# Reading a minibinder interface, one round at a time

The target, from a phosphoribosyltransferase domain-containing protein: MSKKYFSYADIHRTVAQMAPKISDFKPDVIVAIGGGGFIPARMLRTFVRVPIVAVGLELYNDETCSKNSEMKKTQWFDVTTGTATKIPGGRVLIVDEVDDSRATVIYCIDELRKHDPSAIGVAVLHNKQKEKVSKIPEDVFYVAGTDLEDIWCVYPWDATDIDEHEAKASQN

The starting 68-residue minibinder: QEYFFFKNGKQMKYYYLLLHLEMEIIILLQKQGIDNDNFDDDFEDLDEESYIALLKEFIEIRDELKKQ

Co-folded model of the target and the binder:
């Protein structure tokens, strides 16, 4: 009942819809939060040709699992090498698939600020209309492709049976 | 070639498989400190044979990067 399936084509169309506003932000580099942000970021390069830095973030629960979670970097960058050298002084666009509680995006903003980018933006395919841990800072660009109710989003890159997934997505 | 595409009994459009493979390559380049500013990614609207050739090329690139 509360699941919504998205096809690869659905995602590609959403990215295309978002591209004009993202182009107006003029990013120098994308920071893609994986895994769900990787394909949206790659699709975005079709319309906004900027290089990609991949990161991974995961909520870590202590032994009790009921205490405050802390964010853990499962994959990060070295700001002194490769594409990540564009982050200091650059216009950085964070890309993720869904703004759920907003915890991941806020953590990523805070960590990127340590490298003194000239601007930070956030692009998500889907914004769940629910309580958030905080507001997006006023100096941070924000765009969501679609505002959704708080439902279970099922993305095609997570599918183990892609034909079944795509069939469910077509049923809308 | 086609065997790789059907290995798990599932079928994926060549285009989306290329996108996944490219992201894998980008992550490997990042781990080696190599930027991806000049990576050519214009492969929209190719015919099937061209997609298969690109898949083979990208697989070779990925496998070579994994050796390093």
């Amino acid at each position: 009942m509360s699941k919504k399936y998205f096809s690869y084509a659905d995602i590609h169309r959403t990215v295309a819809q978002m591209a004009p506003k993202i182009s107006d932000f003029k990013p120098d580099v994308i920071v893609a939060i994986g895994g769900g942000g990787f394909i949206p970021a790659r699709m975005l390069r079709t319309f906004v040709r900027v290089p990609i830095v991949a990161v991974g973030l995961e909520l870590y629960n202590d032994e009790t699992c009921s205490k405050n979670s802390e964010m853990k970097k499962t994959q990060w960058f070295d700001v002194t090498t490769g594409t990540a050298t564009k982050i200091p002084g650059g216009r950085v666009l964070i890309v993720d698939e869904v703004d759920d509680s907003r915890a991941t995006v806020i953590y990523c903003i805070d960590e990127l600020r340590k490298h003194d980018p000239s601007a930070i933006g956030v692009a998500v395919l889907h914004n769940k209309q629910k309580e958030k841990v905080s507001k997006i800072p006023e100096d941070v660009f924000y765009v969501a492709g679609t505002d959704l109710e708080d439902i279970w989003c099922v993305y095609p890159w997570d599918a183990t049976d892609i034909d079944e997934h795509e069939a469910k997505a077509s049923q809308n | 070639q086609e065997y790789f595409f059907f290995k798990n009994g599932k079928q994926m459009k060549y285009y989306y498989l290329l996108l996944h493979l490219e992201m894998e390559i980008i992550i490997l380049l990042q781990k080696q400190g190599i930027d991806n500013d000049n990576f050519d990614d214009d492969f929209e609207d190719l015919d099937e044979e061209s997609y298969i050739a690109l898949l083979k090329e990208f697989i070779e690139i990925r496998d070579e990067l994994k050796k390093q």

The binder's first helix lies across target helix residues Y8, H12, F38, I39, R42 and M43 and reaches a strand at I52 to A54. An acidic binder loop then runs past target R45, R49, G82, T83 and K86.

All structures and binding effects here are computed, not measured. Each round mutates the binder and compares it with the baseline, the best design so far.

## Round 1: Q30->M and G33->L

Helix residue Q30 rests on target V53 and A54 and hydrogen-bonds to the A54 backbone. Loop residue G33 bonds backbone to backbone with target G82. What do these mutations do to binding?

They greatly weaken predicted binding, leaving no reliable pose. Methionine cannot replace glutamine's amide, and leucine may restrict the loop; either could be responsible.

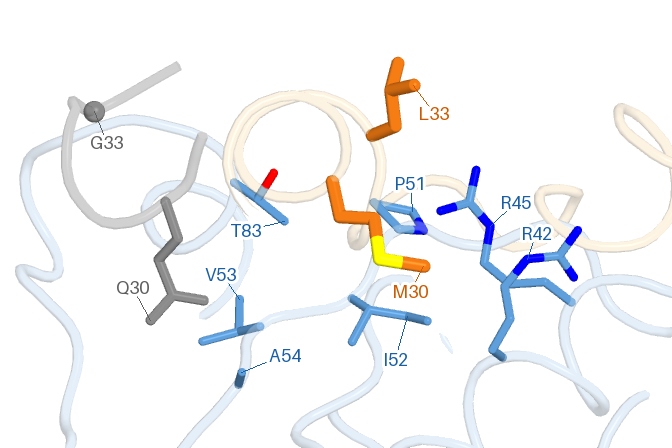
Q30->M and G33->L on the baseline pose near target I52, A54 and T83, with old side chains gray, new ones orange and target residues blue. In every panel, a dashed line is a polar contact in that particular model; the discussion ignores those that don't recur across predictions.

## Round 2: Q30->K and D41->F

Q30 holds the target strand, while loop residue D41 forms salt bridges with target R42 and R45. Could you say whether this pair tends to improve or spoil binding?

It is predicted to spoil it badly, and the binder's placement becomes uncertain. Removing an acid and adding a lysine may suit this arginine-rich surface poorly.

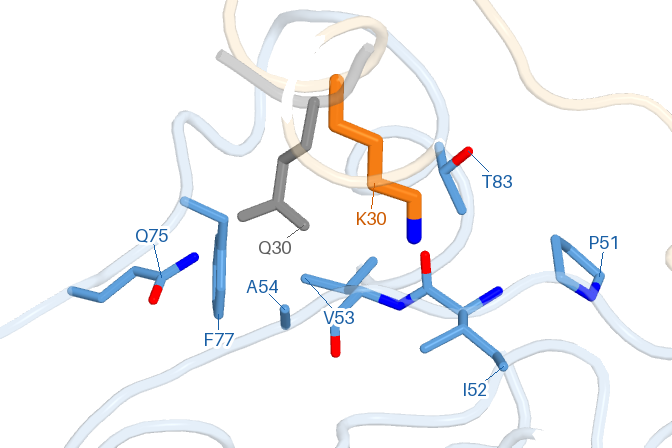
Q30->K on the baseline pose, near target V53, A54 and Q75.

## Round 3: E22->T, M23->S and D35->T

In the helix, E22 pairs with target R42, and M23 nestles against target F38, R42 and I52. Loop residue D35 touches target G82. Would these mutations mature affinity?

No, predicted affinity erodes sharply, with no dependable pose. Serine is probably too small and polar for methionine's hydrophobic seat, though its effect is not isolated.

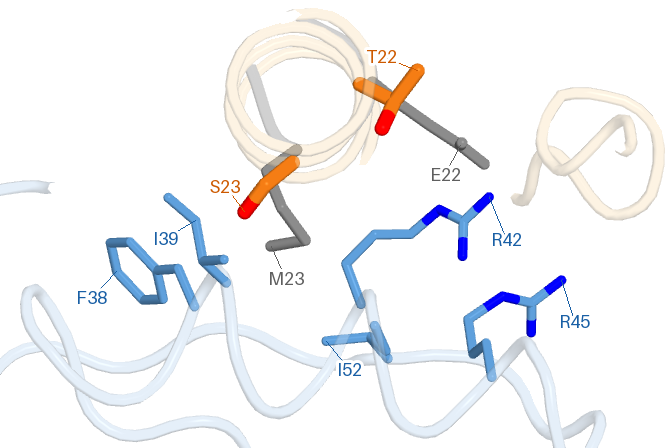
M23->S and E22->T near target F38, R42 and I52.

## Round 4: Y16->I, D40->Q and F43->I

Helix residue Y16 lies against target Y8 and M43. In the loop, D40 has no lasting contact and F43 only grazes target R42. Pick the word for this variant's binding: stronger or weaker?

Stronger, by prediction, and all three mutations enter the baseline. I16 keeps the contact with target Y8, Q40's backbone hydrogen-bonds to target R49, and I43 settles against target R42. Binder Y15 gains a hydrogen bond to target H12, L19 reaches target I39, and E22 pairs with target R45, while D41 loses its salt bridges. A closer overall fit may explain the gain, but no single mutation can claim it.

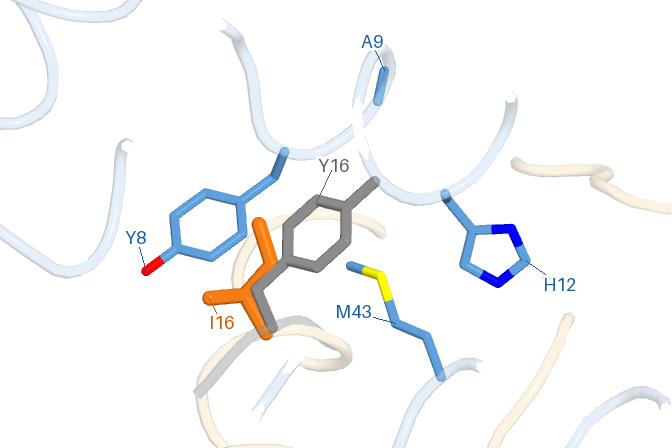
Y16->I near target Y8, H12 and M43.

## Round 5: Y15->I, Q30->I and D41->Q

Helix residue Y15 packs against and hydrogen-bonds to target H12, Q30 grips the strand, and D41 now just brushes target R42. Does binding rise after these mutations?

No, predicted binding falls steeply, and no trustworthy pose emerges. Isoleucine side chains cannot hydrogen-bond, so the helix may lose anchors at both ends.

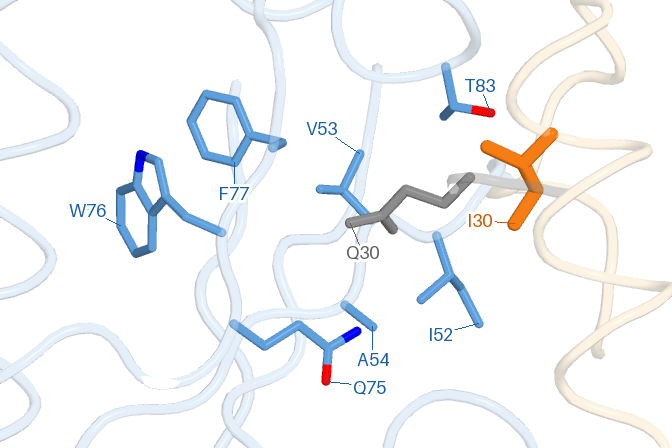
Q30->I on the baseline pose, near target I52, V53 and A54.

## Round 6: L19->P and Q40->E

Helix residue L19 sits among target I39, R42 and M43, and Q40's backbone bonds to target R49. Is complex formation favored or disfavored?

Strongly disfavored, in the prediction. P19 only skims target I39 and R42, E40 hardly reaches target R49, and Y15 lets go of target H12. Proline lacks the backbone NH a helix needs, making distortion a likely cause.

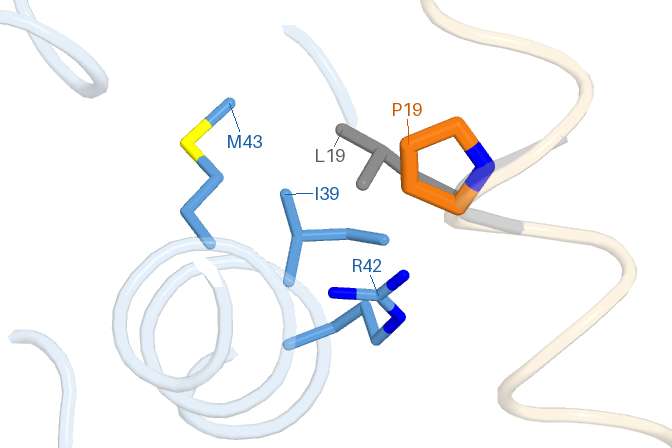
L19->P near target I39, R42 and M43.

## Round 7: Q1->W and M23->W

Q1, at the binder's tip, grazes target R13, while M23 sits between target F38, R42 and I52. What do two tryptophans do to binding?

They weaken predicted binding greatly. W1 reaches target H12 and F47, and W23 touches target A32, F38, I52 and A54, also bonding to the F38 backbone. Yet binder I26 and I27 lose their hold on the strand. The bulky ring may prop the helix away, so new contacts need not mean a better fit.

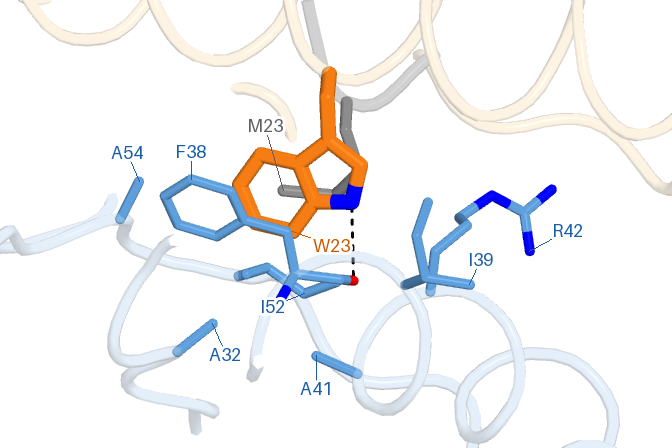
M23->W near target A32, F38, I52 and A54.

## Round 8: E22->R, M23->I and D35->A

E22 pairs with target R42 and R45, and M23 occupies its hydrophobic seat. D35 now hydrogen-bonds to target T83 and pairs with target K86. Can you tell whether this set improves or spoils binding?

It is expected to spoil it. R22 puts positive charge beside target R42, I23 falls short of target I52, and A35 retains only its contact with target G82. Repulsion and looser packing may both contribute.

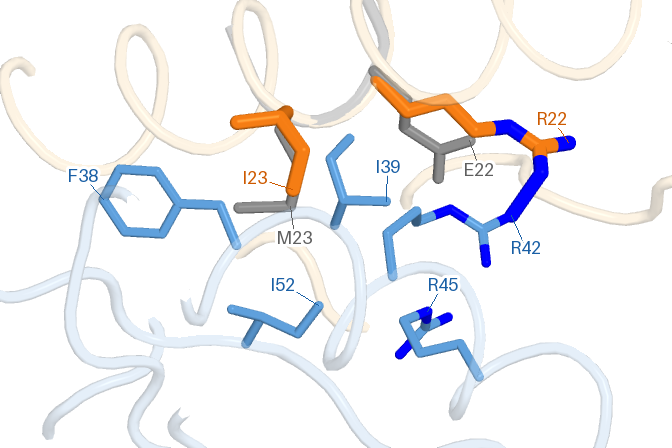
M23->I and E22->R near target F38, R42, R45 and I52.

## Round 9: Y3->F, M12->I and Y15->S

Y3, in the opening loop, brushes target H12 and R13, and helix residue M12 brushes target A9. Y15 engages target H12 firmly. Is this an affinity-maturing change?

No, computed affinity drops heavily. None of the new residues holds a steady contact, and L19 slips off target I39. Y15 has the most to lose, so removing its ring is the likeliest cause.

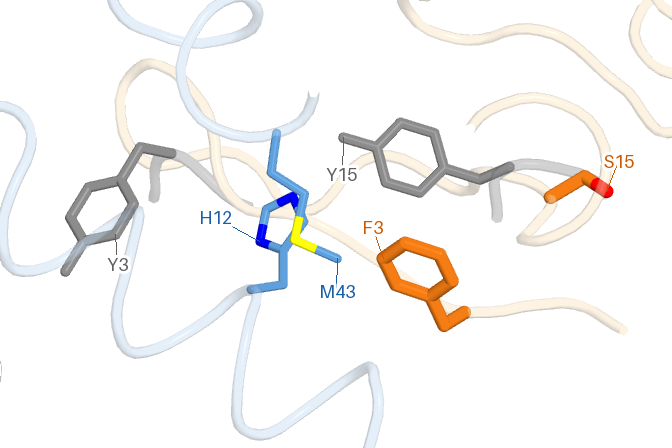
Y3->F and Y15->S near target H12 and M43, with the baseline binder laid onto the new pose.

## Round 10: Y3->F, Q30->H and G33->A

Y3 lightly touches target H12 and R13, while Q30 and G33 bond to the backbone of target A54 and G82, respectively. Which word fits the variant's binding, stronger or weaker?

Much weaker, as modelled, with no convincing pose. Histidine can hydrogen-bond but may lack glutamine's reach and flexibility, and even alanine could strain the loop.

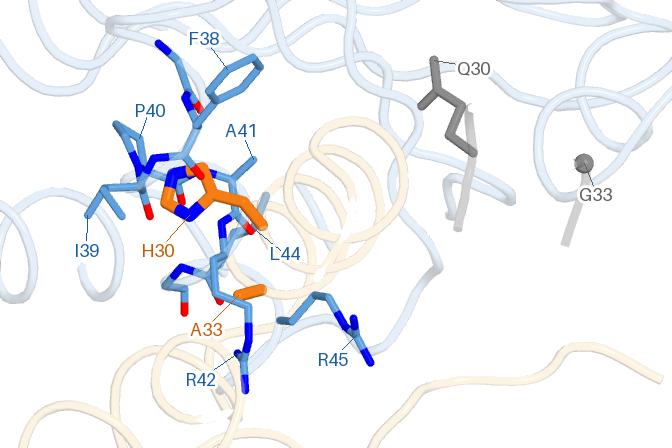
Q30->H and G33->A on the baseline pose, with target F38, R42 and R45 among the residues drawn.

## Round 11: F4->L, D37->E and E44->D

These are all loop positions. F4 has no lasting contact, D37 touches target P51 and pairs with target K86, and E44 hydrogen-bonds to target T46. Determine whether binding rises.

No, predicted binding stays about flat, and the baseline stands. L4 remains free, E37 preserves aspartate's contacts, and the shorter D44 only grazes target T46. Keeping the charges may be enough here.

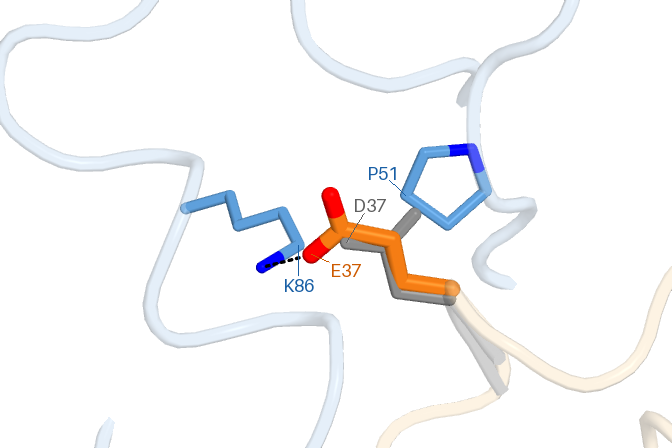
D37->E near target P51 and K86.

## Round 12: Y3->R and Q40->F

Y3 skims target H12 and R13, and Q40 bonds to target R49 through its backbone. Do these mutations favor or disfavor complex formation?

Neither: predicted formation is essentially unaffected, so they are not kept. R3 finds no steady partner, and F40 merely brushes target R45. Both side chains appear peripheral.

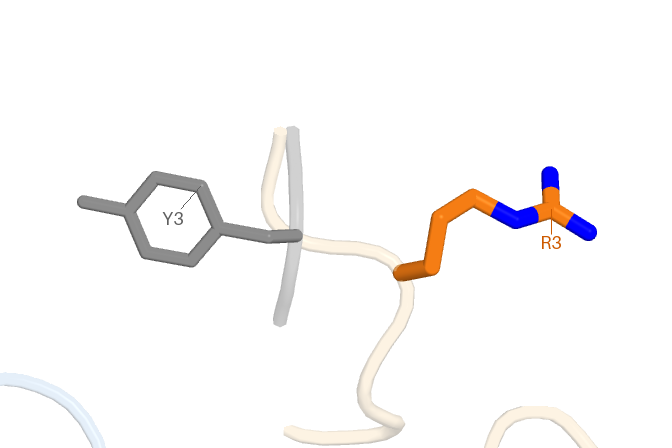
Y3->R with the baseline binder laid onto the new pose and no target residue close enough to draw.

## Round 13: D35->S and Q40->N

D35 contacts target G82, T83 and K86, and Q40 contacts target R49. What does shortening or neutralizing these loop residues do to binding?

Nothing notable; predicted binding holds steady and the baseline stays. S35 touches only target G82 and N40 disengages, but binder D41 regains its salt bridges to target R42 and R45. The loop may be trading one set of contacts for another.

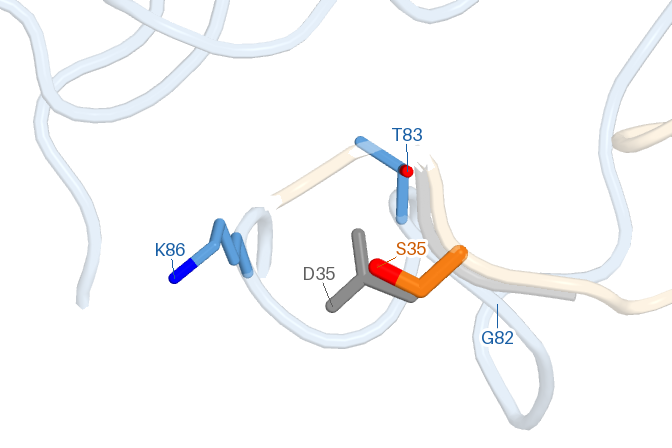
D35->S near target G82, T83 and K86.

## Round 14: L19->W, Q30->Y and I34->D

L19 packs against target I39, R42 and M43, Q30 holds the strand, and loop residue I34 grazes target G82 and T83. Would you expect this trio to improve or spoil binding?

It spoils predicted binding severely, and the binder finds no reliable placement. Large rings may crowd both helix positions, though without a pose this remains a guess.

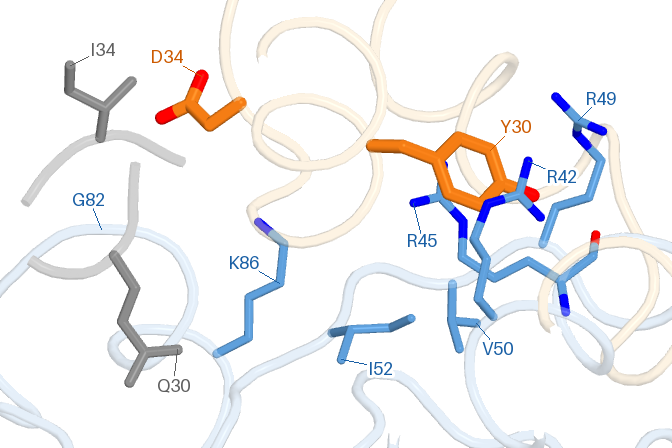
Q30->Y and I34->D on the baseline pose, with target R45, I52, G82 and K86 among the residues drawn.

## Round 15: Y3->F, F4->V and N36->Q

Y3 brushes target H12 and R13, and F4 has no steady partner. Loop residue N36 hydrogen-bonds to target T83 and the target I52 backbone. Does this set mature affinity?

No, predicted affinity is about level, and the baseline is unchanged. F3 reaches target F47 and V4 stays free. Q36 preserves asparagine's bonds and adds packing, but neighboring G33 and D35 release target G82, perhaps offsetting any benefit.

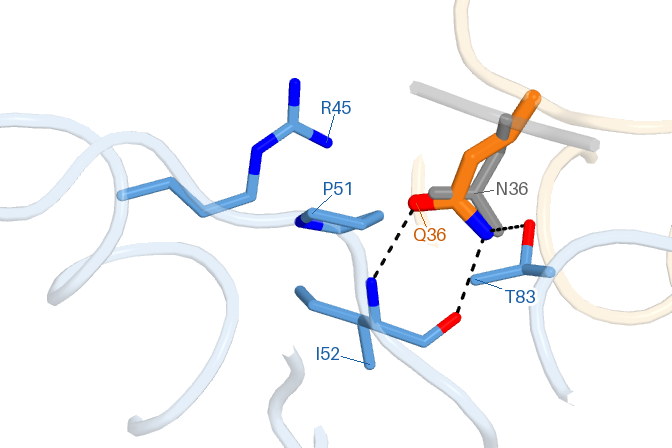
N36->Q near target P51, I52 and T83.

## Round 16: Q40->Y and I43->D

Q40's backbone bonds to target R49, and I43 leans on target R42. Is the variant's binding stronger or weaker?

Weaker, according to the prediction. Y40 lies against target R49, D43 makes no lasting contact, and D35 loses its polar links to target T83 and K86. Round 12 tolerates a ring at position 40, so suspicion falls on D43. Lost packing is an incomplete explanation, since I43 also leaves target R42 in round 13 without evident cost.

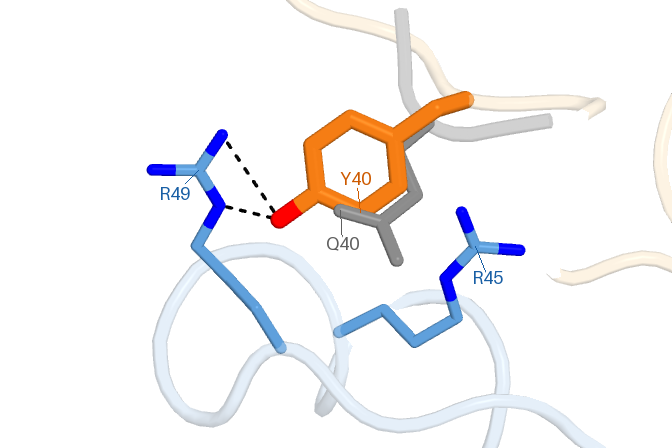
Q40->Y near target R45 and R49.

## Round 17: E22->T and D41->P

E22 forms salt bridges with target R42 and R45, while D41 only grazes target R42. Determine whether binding rises after these mutations.

Yes, predicted binding rises, and both join the baseline. T22 still packs against target R42, P41's backbone hydrogen-bonds to it, and binder E44 takes over the salt bridge. Proline may steady the loop, though the two mutations cannot be separated. Threonine's presence here also points toward M23->S or D35->T as the trouble in round 3.

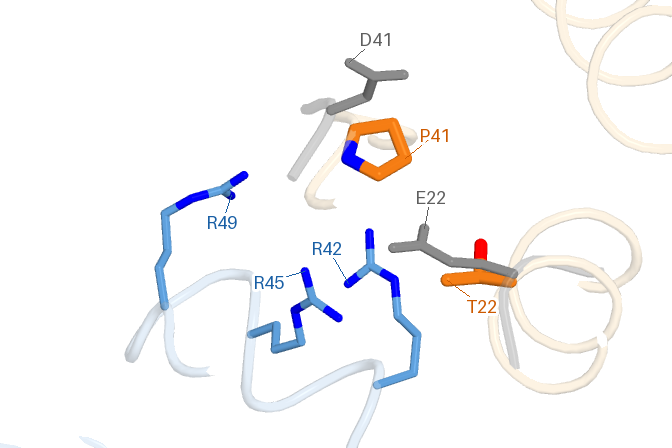
E22->T and D41->P near target R42, R45 and R49.

## What the target wants from a binder

The best design carries Y16->I, E22->T, D40->Q, D41->P and F43->I, and is predicted to bind better than the start.

Its sequence: QEYFFFKNGKQMKYYILLLHLTMEIIILLQKQGIDNDNFQPDIEDLDEESYIALLKEFIEIRDELKKQ

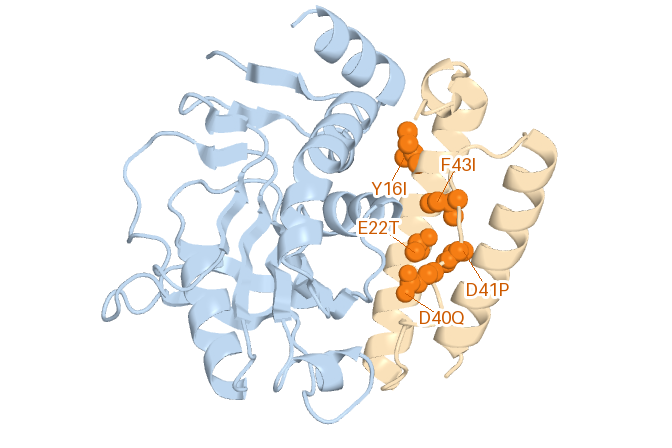
The final complex, with the target pale blue, the binder pale orange and side chains that differ from the start as orange spheres.

Because mutations always come in groups, each preference is an inference. Along the binder helix, the predictions favor tyrosine at 15 for target H12, leucine at 19 for target I39 and M43, and flexible methionine at 23 for target F38 and I52. I16 and H20 meet target Y8, while I26 and I27 cover the strand. Glutamine at 30 bonds to the target A54 backbone, and every variant replacing it loses a reliable pose.

In the binder loop, the predictions favor glycine at 33 and an amide at 36 for target I52 and T83. Target R42, R45 and R49 are met by backbone hydrogen bonds from positions 39 to 41, hydrophobic I43, and acids at 42 and 44. Individual salt bridges appear exchangeable, and binder positions 3, 4 and 40 seem permissive.

The predictions argue against proline within the helix, bulky rings at 19, 23 or 30, serine at 15 or 23, aspartate at 43, and positive charge facing target R42.